The target is a HAD family hydrolase from Lachnospiraceae.

Target sequence: MNYKAVIFDMDGTVLNTIEDLTDSVNYIMRKFDLPEKTLDKVKHSVGSGAAVLMERILPEGMDKERFNEILEAYKAYYFDHCNIKTGPYKHIPELLAELKKRGYKMAIVSNKSMGAVKELRDLYFKDYVDVAIGVAEGLERKPAPDECLEAIKQLGVSKEECIYVGDSEIDHLTAVNTGLKCISCLWGFRTKEELLKVGAGDNYFVNDPLEILEILK

Starting minibinder: NEYKELLNLAWDFSKEIKEKVEELEEKYDAYPIEEGAEADEEGSISIVVALRDKNGKVLSISVYSRVEDTEEAEEAFEKFMEKLEELEEELEEQ

Computed backbone of the complex, before any changes:
């Protein structure tokens, strides 16, 4: 293997955020007298931003003003409560430490805002992750290749030296659009069956972060 | 305020996009993977569609733009719709 860099997705890949997301969704549902949602429902609704999450969670036929009121309340609440149960997945710290020891360069690429991604990188992964890229002016969000290409540029490597690690269909699409090999993680927000449905069959599949070390030998 | 207006536009864009994607899904046997529009407090609008065609090929388009007012947001949406027309043409050629 000739890889020198690893690019990770954040939510559902290196950070386990689903419990805080679910708690925030259900706080909002209770506040607005709507049925609460299961963790599994929220897990399958996240990944495309807060507005898409609310669209998938809230009842159909809601008027624009009501929808945006709830969306704003959700964004405000989650901002203040996004770091209660959130933390790295089991074995992610060990993986990142071993990759750094082996001399790999590492980046995180996310559809969160640039500021949010950098803040979370500093909070959880400061010692390991060299580059953090989020949504910003001049960079189209995933599944466009823009964020990955910017990460590759800042890491100072070629595309052929990079491998992408993510847990969702958006990650698969991003890797395809960027021209990267993809490792699909099965501990995140999607099942293997869901990933196969969108054409991810040629990806590596891993059930535990430490399996990535075997791929990169 | 201008942020509230941008949220309202993102909602309108998302509804229009959803209707168009449903048409593409039915007409071309395409699978929607992602669709929608979002605004943030910094005055940015983000719009995306990703589809899997009947042959398993993935097609995606997006626009991200920092906008100063609703006219610029409408212009960003218009650019996106032009890209969506190009995506539809690609679906038709299959």
């Amino acid at each position: 293997m000739n890889y020198k860099a690893v690019i990770f997705d954040m939510d559902g890949t290196v950070l386990n955020t689903i419990e805080d997301l679910t708690d925030s969704v259900n706080y909002i549902m209770r506040k607005f007298d709507l049925p609460e949602k299961t963790l599994d429902k929220v897990k399958h609704s996240v990944g495309s931003g807060a507005a898409v999450l609310m669209e998938r969670i809230l009842p159909e036929g809601m008027d624009k003003e009501r929808f945006n009121e709830i969306l704003e309340a959700y964004k405000a609440y989650y901002f203040d409560h996004c770091n209660i149960k959130t933390g790295p997945y089991k074995h992610i710290p060990e993986l990142l430490a071993e990759l750094k020891k082996r001399g790999y360069k590492m980046a995180i690429v996310s559809n969160k805002s640039m500021g949010a991604v950098k803040e979370l990188r500093d909070l959880y992964f400061k010692d390991y992750v060299d580059v953090a890229i989020g949504v910003a002016e001049g960079l189209e969000r995933k599944p466009a290749p823009d964020e990955c290409l910017e990460a590759i540029k800042q890491l100072g490597v070629s595309k052929e030296e990079c491998i992408y690690v993510g847990d969702s269909e958006i990650d698969h699409l991003t890797a395809v659009n960027t021209g990267l090999k993809c490792i699909s993680c099965l501990w995140g927000f999607r099942t293997k069956e869901e990933l196969l449905k969108v054409g991810a069959g040629d990806n590596y599949f891993v059930n535990d972060p430490l399996e990535i070390l075997e791929i990169l030998k | 305020n201008e942020y509230k207006e941008l949220l309202n536009l993102a909602w309108d864009f998302s509804k229009e996009i959803k209707e168009k994607v449903e048409e593409l899904e039915e007409k071309y046997d395409a699978y929607p993977i992602e669709e929608g529009a979002e605004a943030d407090e910094e005055g940015s609008i983000s719009i995306v569609v990703a589809l899997r065609d009947k042959n398993g090929k993935v097609l995606s388009i997006s626009v991200y733009s920092r906008v100063e007012d609703t006219e610029e947001a409408e212009e960003a949406f218009e650019k996106f719709m032009e890209k969506l027309e190009e995506l539809e043409e690609e679906l038709e050629e299959q």

Every structure and binding outcome here is predicted by computer, not measured.

What happens when the binder takes N8I, S46Q and R66N together? Its Asn8, on helix 1, lies against the target's Lys64 and hydrogen-bonds to Asn68. Its Ser46, on strand 2, hydrogen-bonds to target Arg141, and its Arg66, on strand 3, rests on target Glu137. The mutant ranks far lower, with no reliable binding arrangement, so the start remains the incumbent. Lost polar contacts may be responsible, but no edit can be singled out.

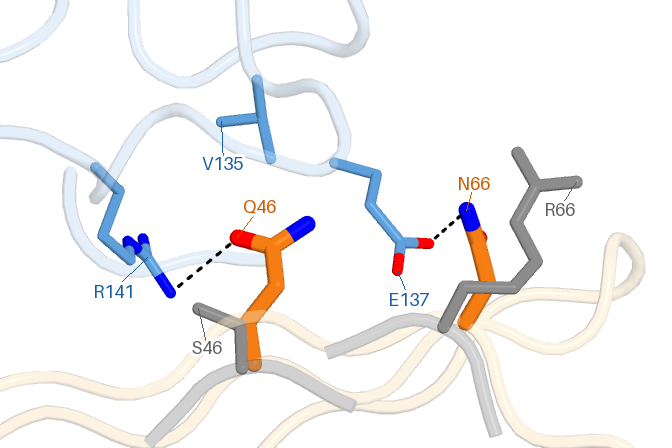
S46Q and R66N near target Val135, Glu137 and Arg141, with old side chains gray, new ones orange and target residues blue. Each close-up shows one of several predicted models, with close polar atoms joined by dashes; only those that persist from model to model count as bonds in the text.

How about D12Y, I33R and S62W? The binder's Asp12, on helix 1, forms a salt bridge with target Lys64. Its Ile33, on strand 1, meets target Glu169, Leu173 and Val198, while its Ser62, on strand 3, hydrogen-bonds to target Glu140. This mutant also ranks far lower and cannot be placed with confidence. Removing a charge pair, putting arginine against hydrophobic residues and adding bulk could each contribute.

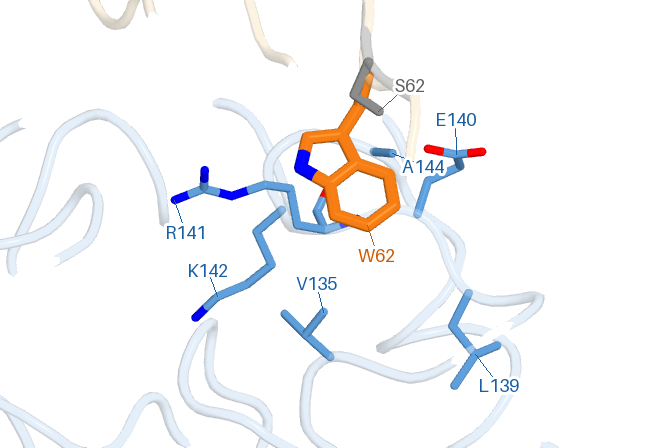
S62W, overlaid on the incumbent's pose, near target Glu140, Arg141 and Lys142.

What do E38V, V48Y and Y64N do? The binder's Glu38, on strand 1, touches target Gly49 and Ala51 and hydrogen-bonds to the Ala50 backbone. Its Val48, on strand 2, grazes target Arg141 and Pro143, and its Tyr64, on strand 3, covers target Val135, Ala136, Glu137 and Glu140. The result ranks lower. The new tyrosine reaches Arg141, but the valine only brushes Ala51 and the asparagine keeps just Glu140, so the combined losses probably outweigh the gain.

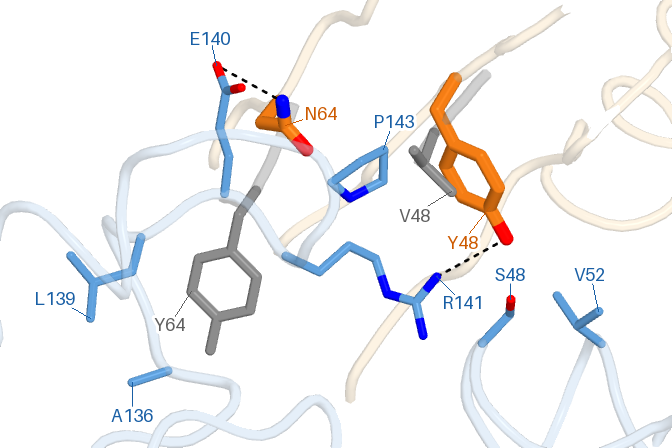
Y64N and V48Y with target Val52, Ala136, Glu140 and Arg141.

Where would you place L7T, E41R and V63S? The binder's Leu7, on helix 1, lies against target Asn68 and Glu72, and its loop residue Glu41 sits near that same negative Glu72. Its Val63, on strand 3, makes a backbone hydrogen bond to target Glu140. The mutant ranks lower. Arginine turns the like-charge pairing into a salt bridge, but threonine loses leucine's packing and serine loses the backbone bond, which may cost more than the bridge returns.

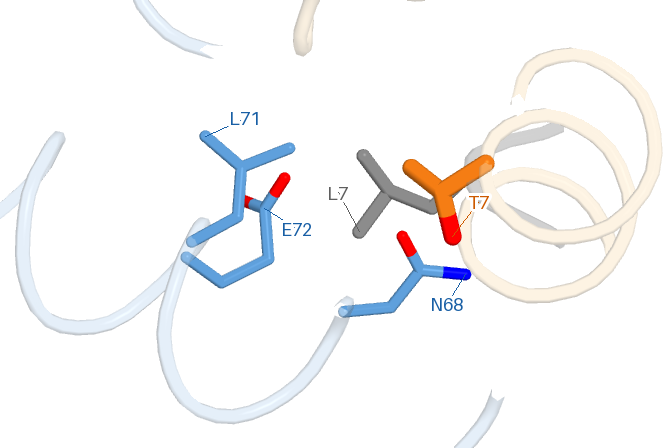
L7T beside target Asn68, Leu71 and Glu72.

And W11R, V58A and Y64A? The binder's Trp11, on helix 1, leans on target Lys64 and Phe67. On strand 3, its Val58 meets target Leu173 and its Tyr64 covers the target loop from Val135 to Glu140. Together these edits rank far lower, leaving no dependable pose. Plausibly they strip nonpolar surface from several patches at once, while placing a positive charge beside Lys64.

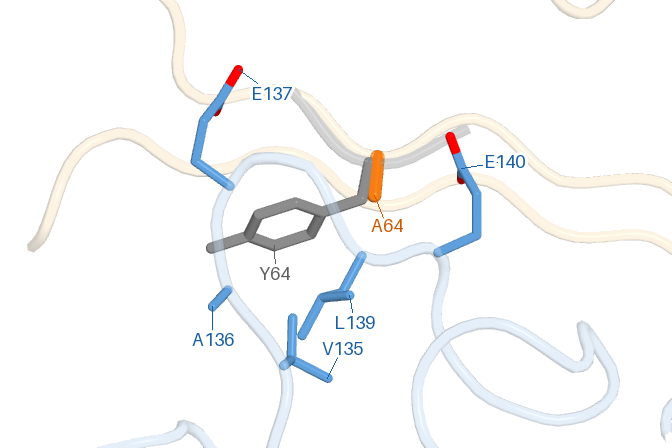
Y64A, overlaid on the incumbent's pose, with target Val135, Ala136, Glu137 and Glu140.

What follows from R52L, S60N and Y64L? The binder's Arg52, on strand 2, touches target Val198 and hydrogen-bonds to the Lys197 backbone. Its Ser60, on strand 3, hydrogen-bonds to target Asn177, and its Tyr64 covers the loop just described. This mutant ranks higher and becomes the incumbent. Binder Leu52 keeps Val198 and binder Asn60 keeps Asn177, while its Leu64 only skims the loop and its Arg66 gains a salt bridge to target Glu137. Leucine may suit the nonpolar Val198 better than arginine does, though the credit cannot be divided.

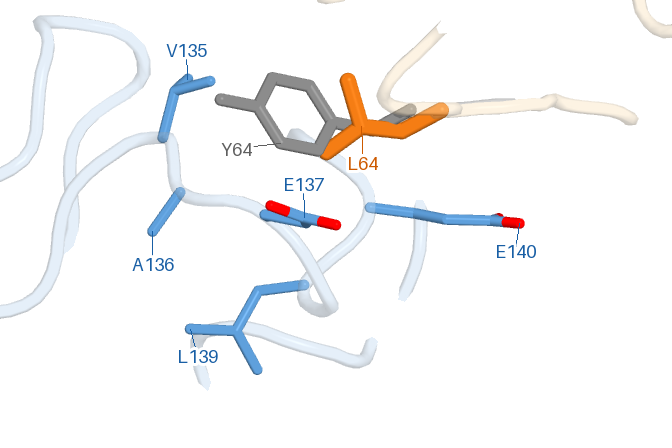
Y64L with target Ala136, Glu137, Leu139 and Glu140.

Does N8D alone make a difference? The binder's Asn8 still touches target Lys64 and hydrogen-bonds to Asn68. The ranking is about level, and the edit is not kept. Aspartate preserves both contacts, presumably because it shares asparagine's shape and can also accept a hydrogen bond. Elsewhere, binder Asn60 loses its bond to target Asn177.

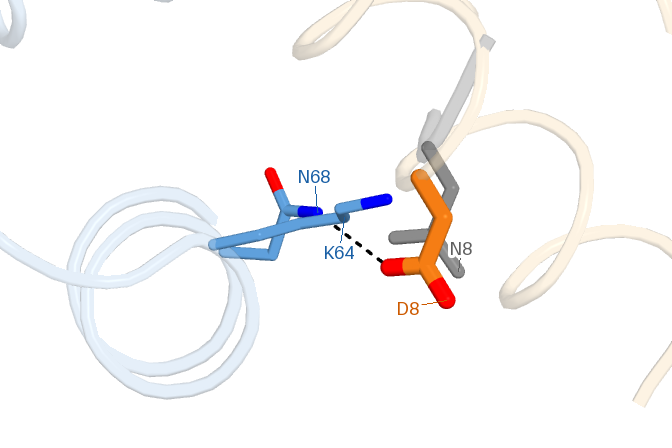
N8D beside target Lys64 and Asn68.

What about D12S, at the binder aspartate that pairs with target Lys64? It ranks lower. Serine, shorter and uncharged, hardly reaches the lysine. Because this edit stands alone, it gives good reason to think the salt bridge supports predicted binding.

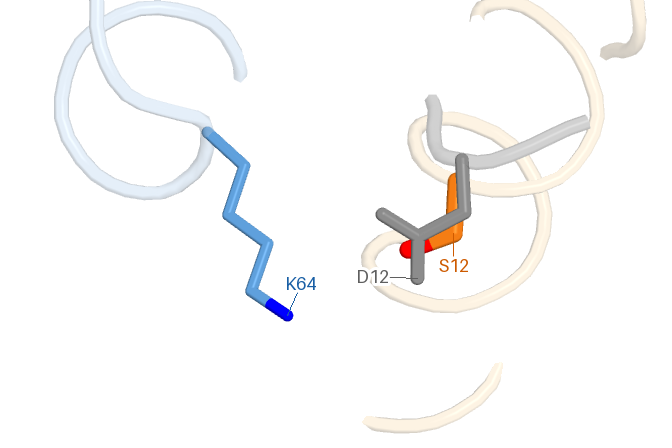
D12S beside target Lys64.

How does N8D fare alongside E35M and I47L? The binder's Asn8 meets target Lys64 and Asn68, its Glu35 on strand 1 grazes target Val52, and its Ile47 on strand 2 has no consistent target contact. The trio ranks higher, and all three edits carry forward. Contacts at the edited positions are unchanged and do not explain why. Elsewhere, binder Val48, Asn60 and Leu64 settle against target Arg141, Pro143 and Ala136 respectively, while some polar links disappear, perhaps reflecting a small shift of the sheet.

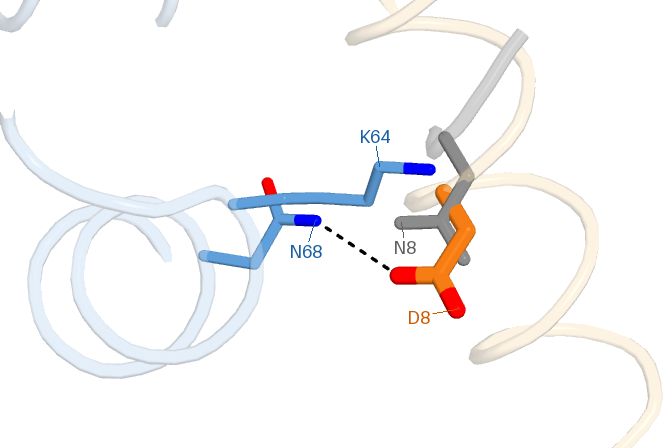
N8D with target Lys64 and Asn68.

What would you expect from W11F, where the binder's tryptophan rests on target Lys64 and Phe67? The mutant roughly ties with the incumbent, which stays. Phenylalanine keeps both partners, suggesting that a smaller aromatic ring can do the same job.

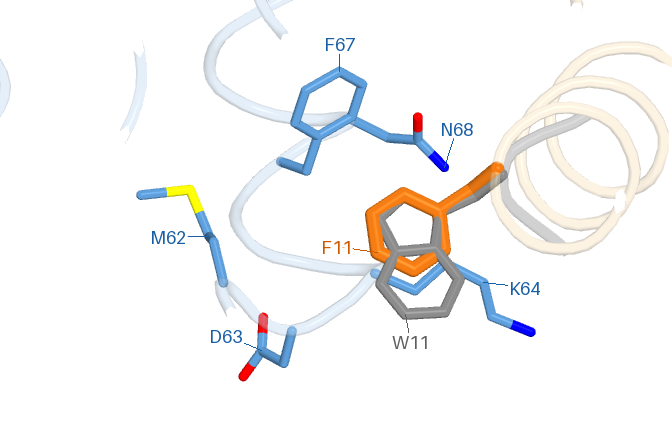
W11F near target Lys64, Phe67 and Asn68.

Suppose the edits are L7H, D12L and E41V: which way does it go? The binder's Leu7 lies against target Asn68 and Glu72, its Asp12 pairs with target Lys64, and its Glu41 sits near Glu72. The mutant ranks far lower, and its placement is uncertain. Leucine cannot form the salt bridge, and histidine may fit poorly between the helices. Any relief of charge repulsion appears insufficient to compensate.

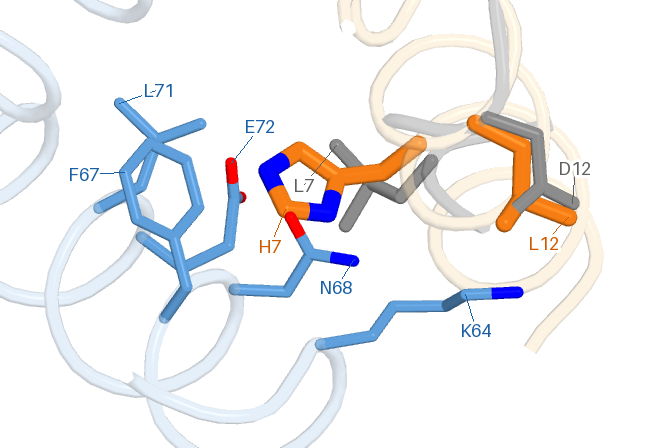
L7H and D12L, overlaid on the incumbent's pose, near target Lys64, Asn68 and Glu72.

What comes of M35D, V58A and N60Y? The binder's Met35 brushes target Val52, and its Val58 now nestles against target Pro143, Leu173 and Asn177. Its Asn60 hydrogen-bonds to target Glu140 and touches Pro143 and Ala144. This combination ranks lower. Tyrosine reaches target Ala144, Pro145 and Asn177, but aspartate finds no lasting partner and alanine scarcely meets Leu173. Binder Ala50 also leaves Pro143, so looser packing around that proline is a plausible cause.

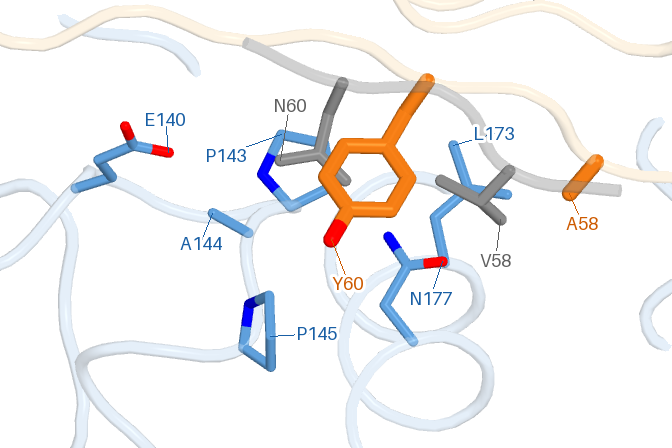
N60Y and V58A with target Pro143, Ala144, Leu173 and Asn177.

How does the target respond to E34Y? The binder's Glu34, on strand 1, touches target Ser48 and forms a salt bridge with Arg141. This mutant ranks lower than the incumbent. Tyrosine keeps Ser48, adds target Pro143 and Ile170, and hydrogen-bonds to the Lys142 backbone, but it gives up the bridge. Here a matched charge seems worth more than a wider footprint.

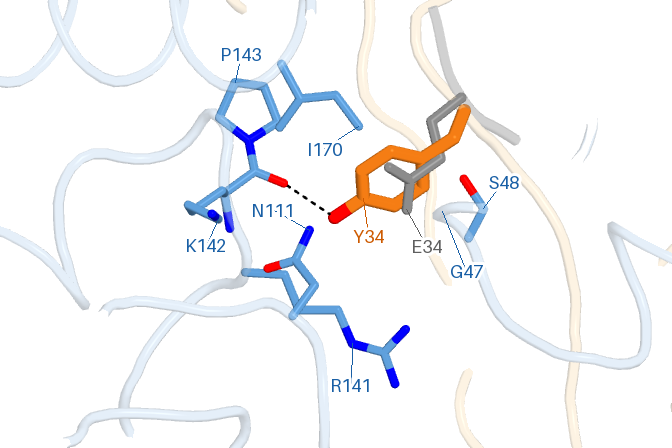
E34Y among target Ser48, Arg141, Lys142, Pro143 and Ile170.

Where do D8L, D12E and A50L lead? The binder's Asp8 touches target Lys64 and hydrogen-bonds to Asn68, its Asp12 pairs with that same lysine, and its Ala50, on strand 2, sits against target Pro143. The mutant ranks far lower, with no trustworthy pose from which to read new contacts. Leucine at position 8 cannot offer a side-chain hydrogen bond, the longer glutamate may misplace its charge, and leucine at position 50 may crowd the proline. Any of these could contribute.

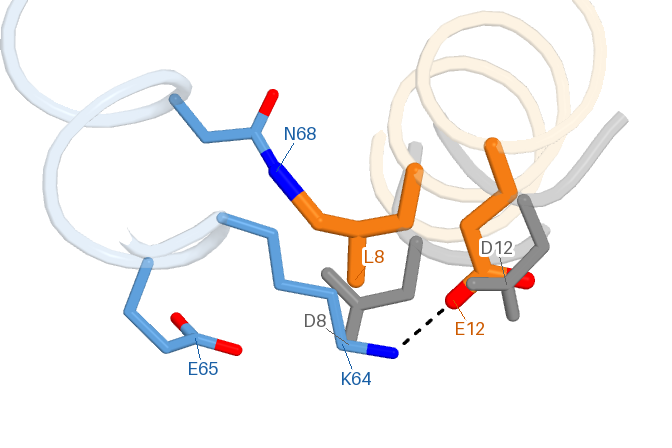
D8L and D12E near target Lys64, Glu65 and Asn68.

What does V48F do, where the binder's valine on strand 2 rests against target Arg141? It ranks far higher and becomes the incumbent. Phenylalanine keeps Arg141 and also reaches target Val52, probably filling space that valine leaves open. Meanwhile binder Leu64 gains target Glu137, and binder Leu7 stops packing against target Asn68. Tyrosine at position 48 appears earlier in a lower-ranking mutant, but with other edits and on another background, so that result need not count against a ring here.

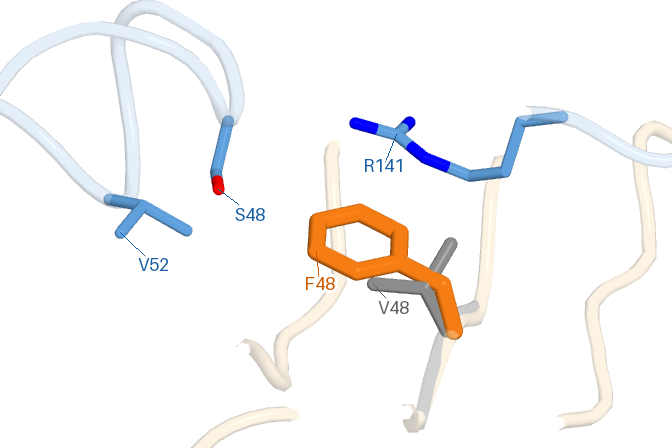
V48F with target Ser48, Val52 and Arg141.

This last mutant is the best design overall. It carries N8D, E35M, I47L, V48F, R52L, S60N and Y64L, ranks far higher than the start, and has a confidently predicted interface.

Final minibinder: NEYKELLDLAWDFSKEIKEKVEELEEKYDAYPIEMGAEADEEGSISLFVALLDKNGKVLNISVLSRVEDTEEAEEAFEKFMEKLEELEEELEEQ

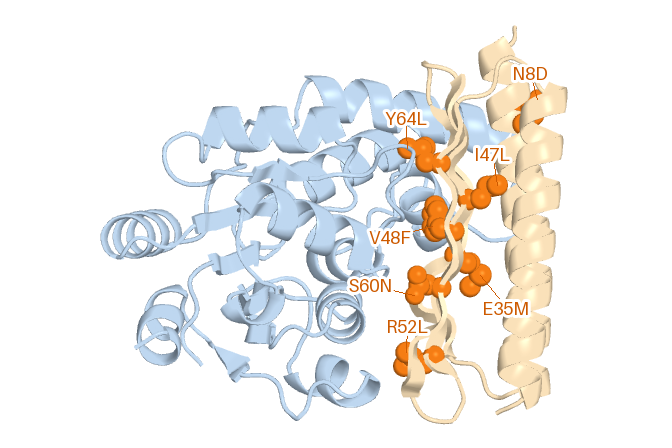
The whole final complex, with the target pale blue, the binder pale orange and the side chains that differ from the start as orange spheres.

So what does this target want from a binder? The predictions most clearly favor three features, each tested by a lone edit: phenylalanine at binder position 48 against target Val52 and Arg141, glutamate at 34 paired with that same arginine, and aspartate at 12 paired with target Lys64. On helix 1 they accept either tryptophan or phenylalanine at 11, against target Phe67, and either asparagine or aspartate at 8, bonded to target Asn68.

With less certainty, because the edits come in groups, they favor aliphatic side chains at binder positions 33, 52 and 58 around target Leu173, and leucines at 7 and 64 against target Glu72 and the loop around Ala136, respectively. Along the target's stretch from Glu140 to Pro143, they lean toward compact binder residues: alanine at 50, asparagine at 60 and serine at 62.

The predictions argue against trading away either salt bridge, even for a larger contact surface. More tentatively, they disfavor arginine at binder positions 11 and 33, hydrophobic residues at 8, trimming 58 to alanine, and added bulk at 50, 60 or 62.